Designing a Minibinder Against a DNA Polymerase V Subunit

The surface this binder covers is a patch of strands and neighboring loops on the autoproteolytic subunit of translesion error-prone DNA polymerase V from Aeromonadales. The 85-residue minibinder meets it mainly through its second and third helices.

Target: MTDKLTPLGIASPEHKRIELPLATESVQAGFPAPNGGYIDGNLDVNEFLVTSPSSTYIYKVSGDSMKDAGIMHGDYVLVDSSREVRNNDIVVASVDDEFTIKKIVFGKENQLVPCNEEYSSIEINENSRVVIIGPVISVVRKYH

Starting binder: SEEERRRLVRELEEAVRRYAREAERFHRTGEYTEELKEAIRRVARLLYRLAFFGPLSPEGQEAFEQFIVVALAVSDRRDEVERAR

Predicted structure:
């Protein structure tokens, strides 16, 4: 069982501003709303998802090692390498020359812990070939 | 100490440059060499040691970002080599 992230690139430092209407009411699952929500300003999708483009990297998720954290096969994750990593963050790491996604748990030795009982943890120490890229700041799932 | 931190950052900058050279060779030849593996190990070890000093200095962060960009290219090339087999 292999956990695979496919790097797609770094966020563009320049972006076309795309303003989309921001609905102010929630959509209830299972029942159509007779009218849509109210529009209250616009949202630039790039600014919504990305706070530091020059340090934000995008990966495509393959496999299910993070399913208990709600990250599924086919999801895209955005990772900010300039953001401080905190205990229990979901992170992307390079392990043995491959990118992977895990939860970081601080302790005597820090650990990379899968969010799936079928996978094993990885200890981080001076001799491991582990580089923490940064915390996942967003998960994007496309259905179409 | 701050002197040690600055020394480790200079070593990181050098290690990342070597990693980039080995990665370029890998890109050109398709051969995933022991030199490339050792370059990655050295970068990882330096970053591990630098973590004890808190957040990276601006110079350290720049070197780290360069490592990431090169690592993305290596990953892409590895996938390309795998498909060609």
């Amino acid at each position: 069982m292999t956990d695979k992230l496919t790097p797609l690139g770094i966020a563009s430092p320049e972006h076309k501003r795309i303003e989309l209407p921001l609905a102010t009411e929630s959509v209830q699952a299972g029942f159509p709303a007779p009218n849509g929500g109210y529009i209250d300003g616009n949202l630039d999708v790039n600014e919504f998802l990305v706070t530091s483009p020059s340090s934000t990297y995008i990966y495509k998720v393959s496999g299910d090692s993070m399913k208990d954290a709600g990250i599924m096969h086919g999801d895209y994750v955005l990772v900010d390498s300039s953001r401080e990593v905190r205990n229990n963050d979901i992170v992307v790491a390079s392990v043995d020359d491959e990118f992977t996604i895990k939860k970081i748990v601080f302790g005597k030795e820090n650990q990379l812990v899968p969010c799936n009982e079928e996978y094993s943890s990885i200890e981080i120490n001076e001799n491991s070939r582990v580089v923490i890229i940064g915390p996942v700041i967003s998960v994007v799932r496309k259905y179409h | 100490s701050e002197e040690e931190r600055r020394r480790l950052v200079r070593e990181l900058e050098e290690a990342v440059r070597r990693y980039a050279r080995e990665a370029e060779r890998f890109h050109r030849t398709g051969e995933y060499t022991e030199e490339l593996k050792e370059a990655i190990r050295r970068v990882a070890r330096l970053l591990y040691r630098l973590a004890f000093f808190g957040p990276l200095s601006p110079e350290g962060q720049e070197a780290f970002e360069q490592f990431i960009v090169v690592a993305l290219a290596v990953s892409d090339r590895r996938d390309e080599v795998e498909r060609a087999r």

Every structure and binding outcome here is a computational prediction, not a measurement. Each mutant is made from the parent, the best design so far. Residues belong to the binder unless marked as the target's.

1. Problem: In helix 3, F64 rests on target S81 and I133, and V69 grazes target Y57. What happens to binding with F64P and V69T? Solution: Predicted binding decreases sharply, with no reliable placement of the binder. Proline probably disrupts the helix, though the replacements are not tested separately.

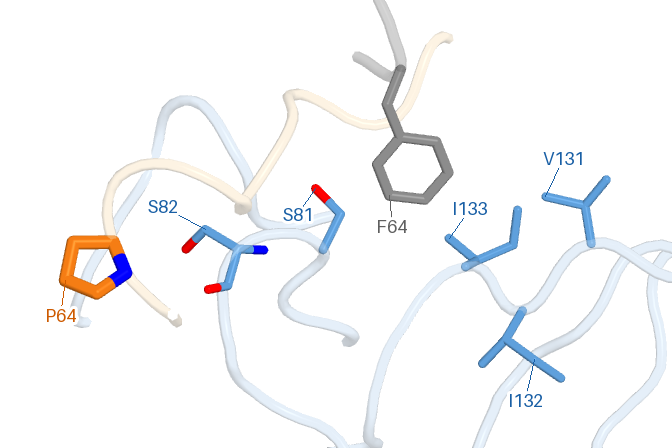
F64P overlaid on the parent's pose near target S81 and I133, with the old side chain gray, the new one orange and target residues blue. Here and below, any dashes link polar atoms that lie close in one sampled model; the text follows the consensus of the predictions, so the two can differ.

2. Problem: In helix 3, E65 touches target S55 and hydrogen-bonds to target Y57 and S81, while D79 forms a salt bridge with target K4. True or false: E65T with D79H strengthens predicted binding. Solution: False; it gets weaker. T65 only brushes target Y57, H79 meets target K4 without the bridge, and Q61 loses its hydrogen bond to the target S81 backbone. These lost polar links plausibly explain the decline.

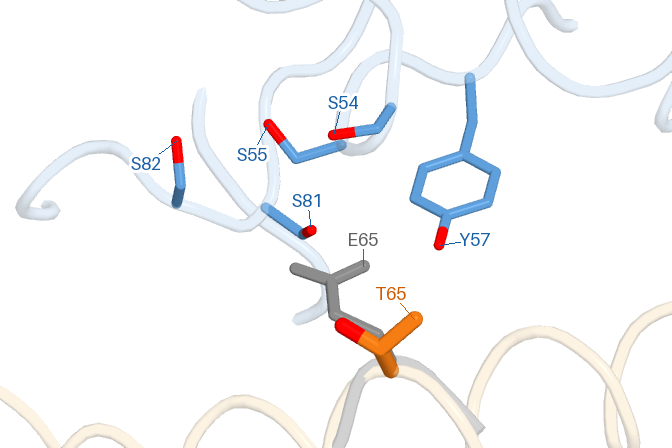
E65T beside target S55, Y57 and S81.

3. Problem: E65 bonds to target Y57 and S81, and nearby F67 lies against target V131. True or false: with E65P and F67K, predicted binding falls below the parent's. Solution: True, far below, and no dependable complex emerges. A helical proline and a charge facing valine are both plausible causes.

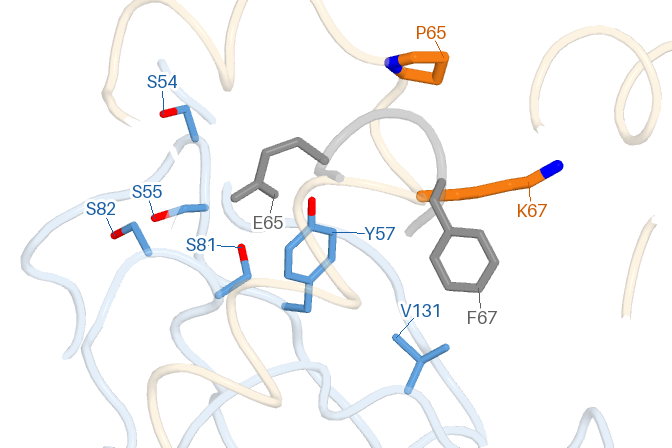
E65P and F67K overlaid on the parent's pose near target Y57, S81 and V131.

4. Problem: Loop residue Y32 hydrogen-bonds to target D97, as E65 does to target Y57 and S81. What do Y32H and E65Q do to binding? Solution: Computed binding drops steeply. H32 scarcely reaches target D97, Q65 bonds to the target S54 backbone instead, and Q61 loses its bond to target S81. An amide may be a poor substitute for the carboxylate, though Y32H could contribute.

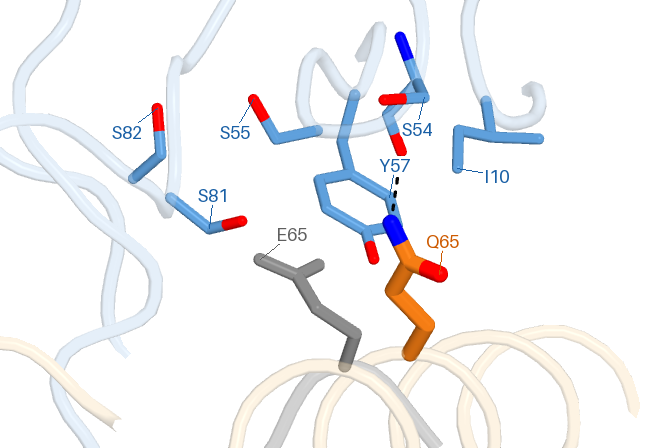
E65Q among target S54, Y57 and S81.

5. Problem: R41 in helix 2 lies against the like-charged target R129, and E65 bonds to target Y57 and S81. True or false: R41W with E65I strengthens predicted binding. Solution: False; it gets much weaker, and the binder's position is uncertain. Isoleucine cannot make glutamate's side-chain hydrogen bonds, which may outweigh any relief of repulsion at 41.

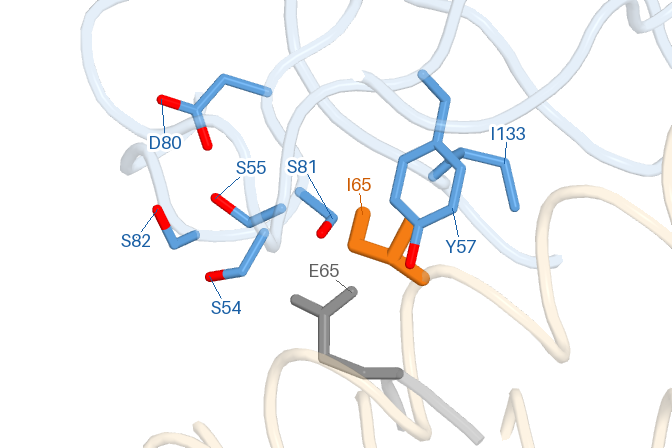
E65I overlaid on the parent's pose near target Y57 and S81.

6. Problem: I68 nestles against target Y57 and I133, a turn from E65 and its bonds to target Y57 and S81. True or false: with E65T and I68D, the binder no longer matches the parent. Solution: True, it is predicted to bind far less well, without a trustworthy arrangement. Burying aspartate against hydrophobic side chains probably compounds the loss at 65.

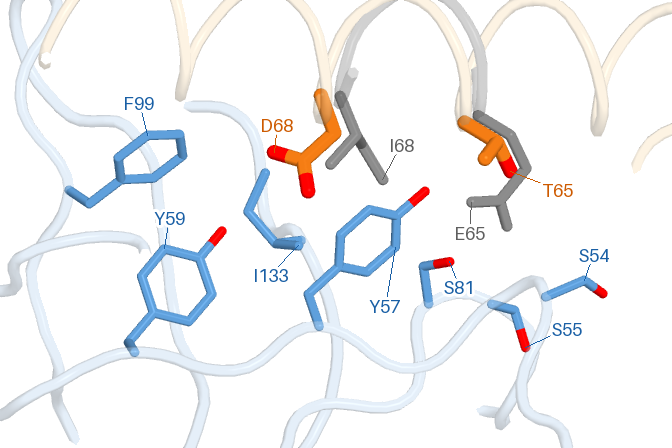
I68D and E65T overlaid on the parent's pose near target Y57, S81 and I133.

7. Problem: R45 in helix 2 leans on target E126, while E65 links target Y57 and S81. What follows from R45E and E65T? Solution: Modelled binding decreases greatly, leaving no credible docking. E45 may repel target E126, adding to the likely cost of threonine at 65.

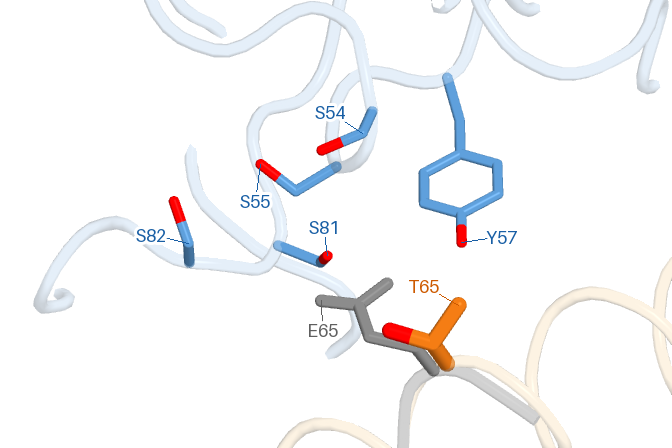
E65T near target S55, Y57 and S81.

8. Problem: In helix 2, A44 touches target R129, and Y48 covers target I124, N125 and E126. True or false: A44Q with Y48D strengthens predicted binding. Solution: False; it gets far weaker, and the contacts cannot be read reliably. Glutamine may crowd a tight spot, and aspartate may repel target E126.

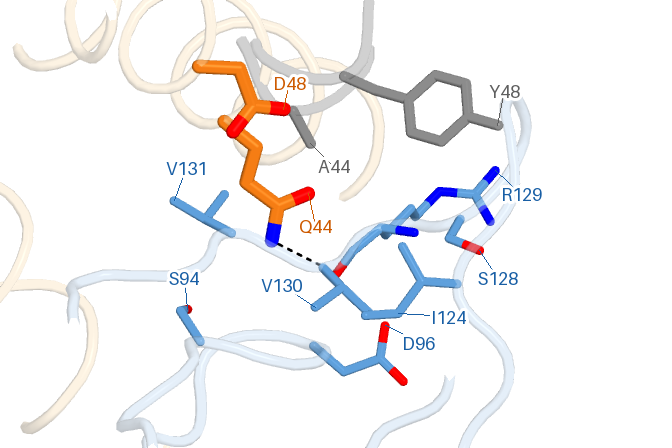
A44Q and Y48D near target I124, R129 and V131.

9. Problem: K37 in helix 2 skims target D97 and R129, and A44 sits against the latter. True or false: K37Q with A44W leaves predicted binding below the parent's. Solution: True, by a wide margin, with no convincing placement. Both larger side chains tried at 44 accompany heavy losses, suggesting limited room, although neither is tested alone.

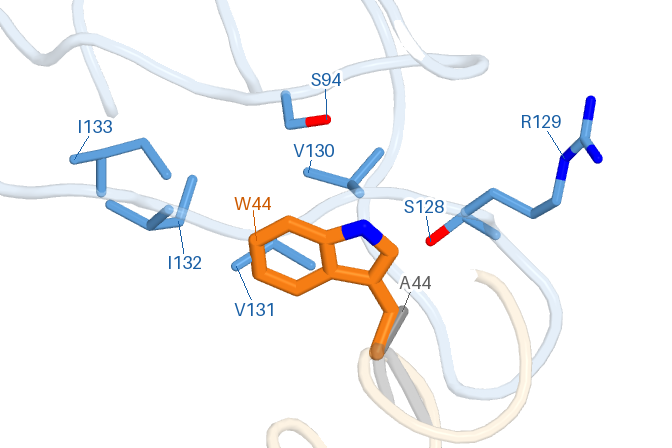
A44W overlaid on the parent's pose near target R129 and V131.

10. Problem: In helix 3, L72 contacts target P7, Y57, Y59 and F99, while D76 has no lasting partner. What happens with L72N and D76I? Solution: Predicted binding increases greatly, and this mutant becomes the parent. N72 stays against target P7, Y59 and F99 and adds a hydrogen bond to that Y59, while I76 grazes target P7. The new bond may help, as may exchanging a charge for a nonpolar group near proline.

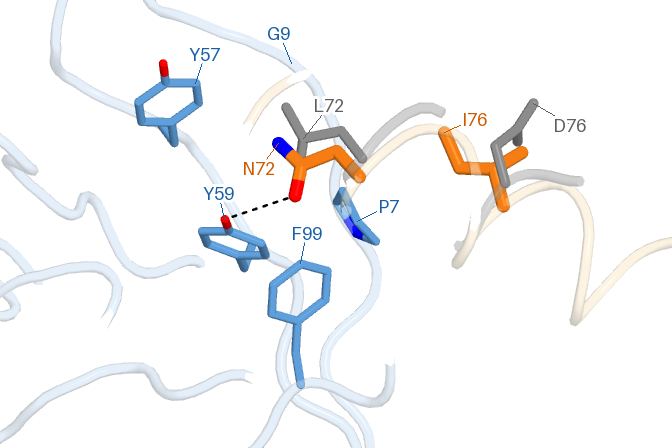
L72N and D76I beside target P7, Y59 and F99.

11. Problem: F64 now rests on target I133, and E65 retains its bonds to target Y57 and S81. True or false: F64P with E65T strengthens predicted binding. Solution: False; it weakens severely, and no reliable complex results. A distorted helix and lost hydrogen bonds are the likely causes.

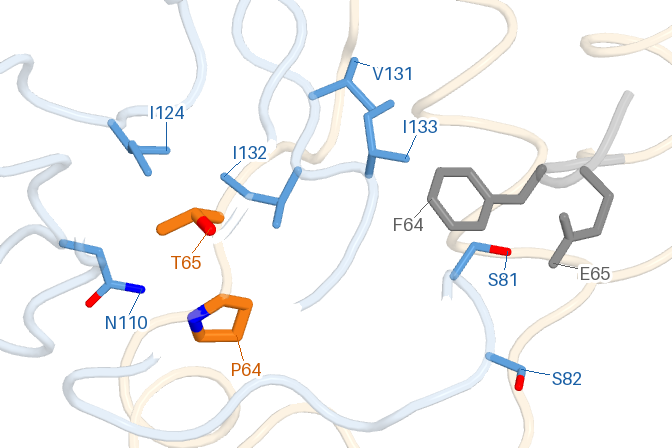
E65T and F64P overlaid on the parent's pose near target S81 and I133.

12. Problem: Y19 in helix 1 just reaches target D97, and Y48 covers target I124, N125 and E126. True or false: with Y19H and Y48H, the binder falls behind the parent. Solution: False; it is expected to bind about as well, and the parent stays. H48 and L47 lose their target contacts, but H19 hydrogen-bonds to target D96's neighbor, target D97, while Y32 meets target D96 and K37 meets the like-charged target R129. Gains and losses may cancel.

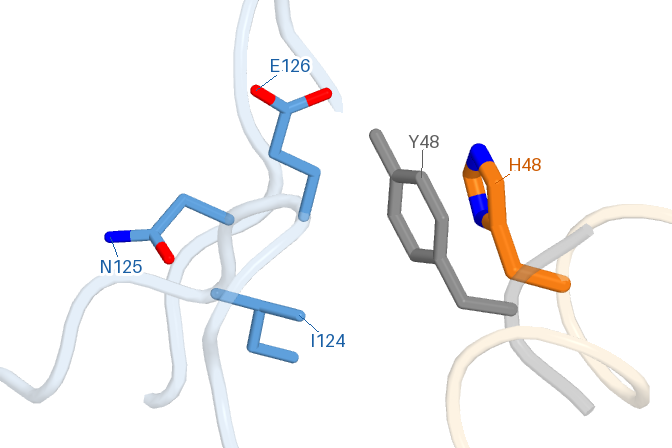
Y48H beside target I124, N125 and E126.

13. Problem: I40 in helix 2 touches target D97, and R78 in helix 3 forms a salt bridge with target E98. How does binding respond to I40Y and R78I? Solution: Computed binding increases, and both replacements pass into the new parent. Y40 lies against target S94, D96, D97 and R129, hydrogen-bonding to the target S94 side chain and the backbones of target S94, D96 and R129. I78 gives up the bridge, and E82 now sits near the like-charged target E98. Tyrosine's network probably outweighs these costs, though no mutant isolates it.

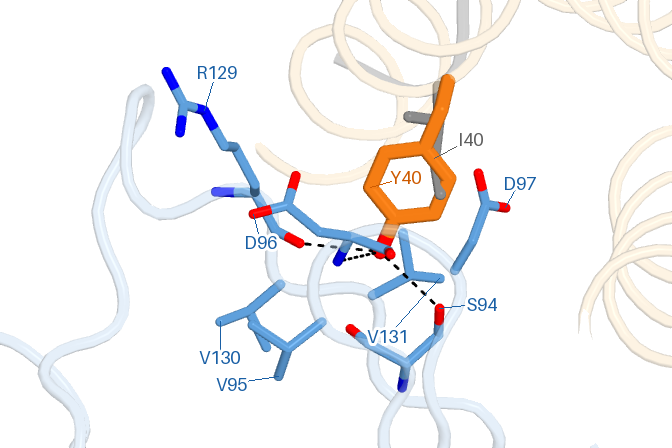
I40Y among target S94, D96, D97 and R129.

14. Problem: E65 bonds to target Y57 and S81, and F67 touches target V131. True or false: E65D with F67W strengthens predicted binding. Solution: False; it is essentially unchanged, so neither is kept. D65 preserves both bonds and adds one from its backbone to target Y57, while W67 spans target V131 and I133. Retaining an acid and an aromatic ring seems sufficient.

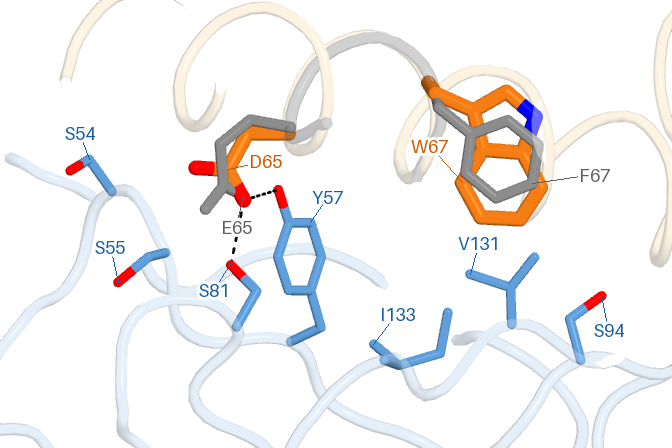
E65D and F67W beside target Y57, S81, V131 and I133.

15. Problem: R17 in helix 1 makes no lasting target contact, while D79 pairs with target K4 near the like-charged target E98. True or false: R17E with D79N lowers predicted binding. Solution: False; it holds about level, and the parent remains. N79 hydrogen-bonds to target K4, and E82 takes over the salt bridge, which probably compensates.

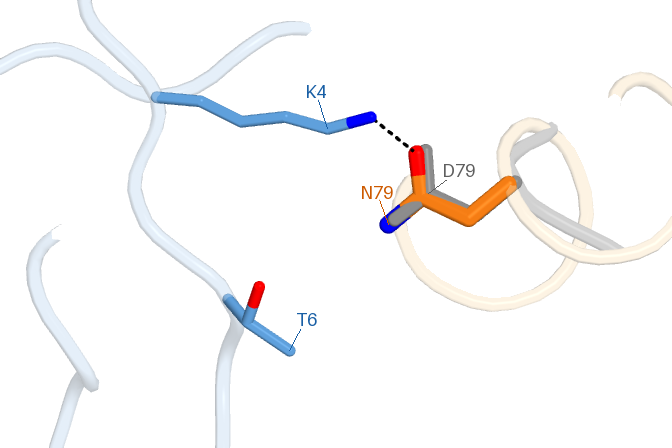
D79N near target K4 and T6.

16. Problem: Y32 hydrogen-bonds to target D97, and I78 brushes target D97 and E98. What happens with Y32A and I78V? Solution: Modelled binding stays about the same, and the parent is retained. A32 loses contact, Y19 no longer rests on target D97, and V78 only skims that residue. The contacts do not explain why these losses cost so little.

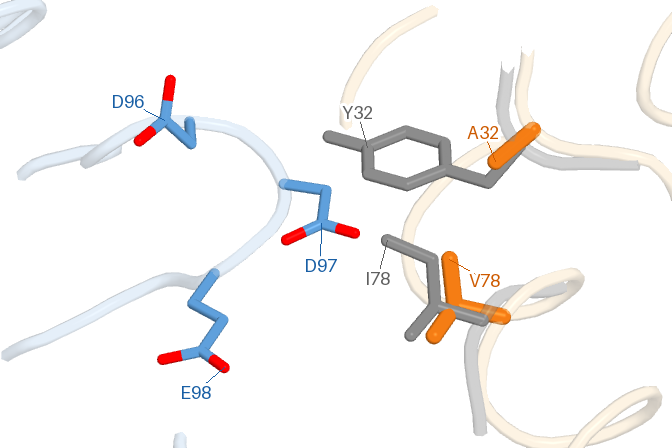
Y32A and I78V near target D96, D97 and E98.

17. Problem: L36 in helix 2 grazes target D97, and Y48 covers target I124, N125 and E126. True or false: L36S with Y48W strengthens predicted binding. Solution: False; it hardly changes, and neither is carried forward. S36 has no steady partner, W48 keeps target N125 and E126, and R41 gains a salt bridge with target D96. Position 48 appears to tolerate different rings.

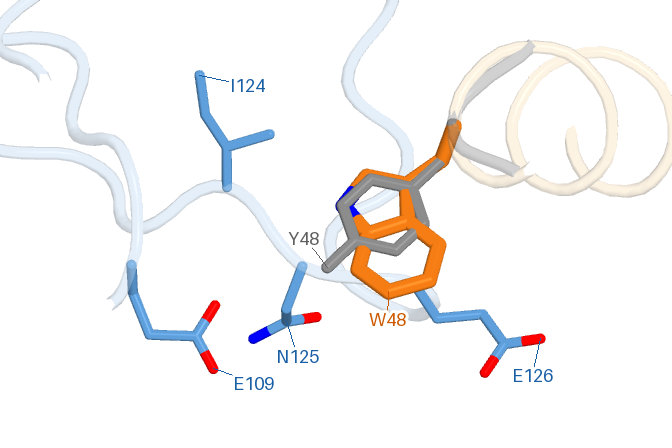
Y48W beside target I124, N125 and E126.

The best design overall is mutant 13, which carries I40Y, L72N, D76I and R78I. It is predicted to bind far better than the start, with a confidently modelled interface.

Final binder: SEEERRRLVRELEEAVRRYAREAERFHRTGEYTEELKEAYRRVARLLYRLAFFGPLSPEGQEAFEQFIVVANAVSIRIDEVERAR

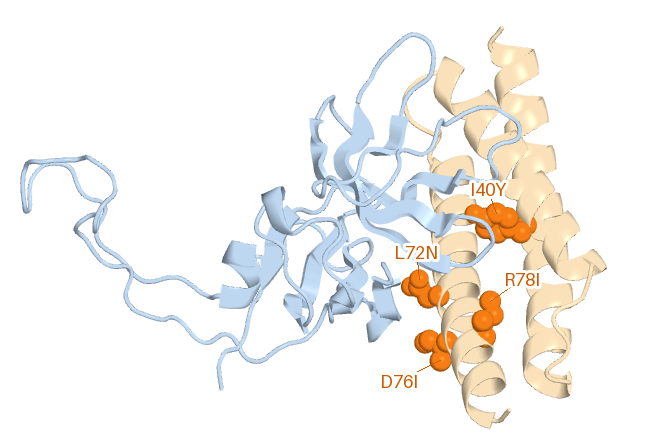
The final complex, with the target pale blue, the binder pale orange and the side chains changed from the start as orange spheres.

What does this target want from a binder? Along helix 3, the predictions favor an acid at 65, glutamate or aspartate, to bond with target Y57 and S81. Around it they favor hydrophobic side chains at 64, 67 and 68, covering target Y57, V131 and I133. Farther along, they prefer asparagine at 72 together with isoleucine at 76, facing target Y59 and P7. On helix 2, they favor a small residue at 44 and tyrosine at 40, tested only alongside R78I, to bond with target S94 and the nearby backbone.

Positions 32, 48 and 79 appear more forgiving, depending on the replacement and its companions. As far as paired replacements can show, the predictions argue against proline in helix 3, a neutral residue at 65, charges at 67 or 68, bulk at 44, and acids at 45 or 48 facing target E126.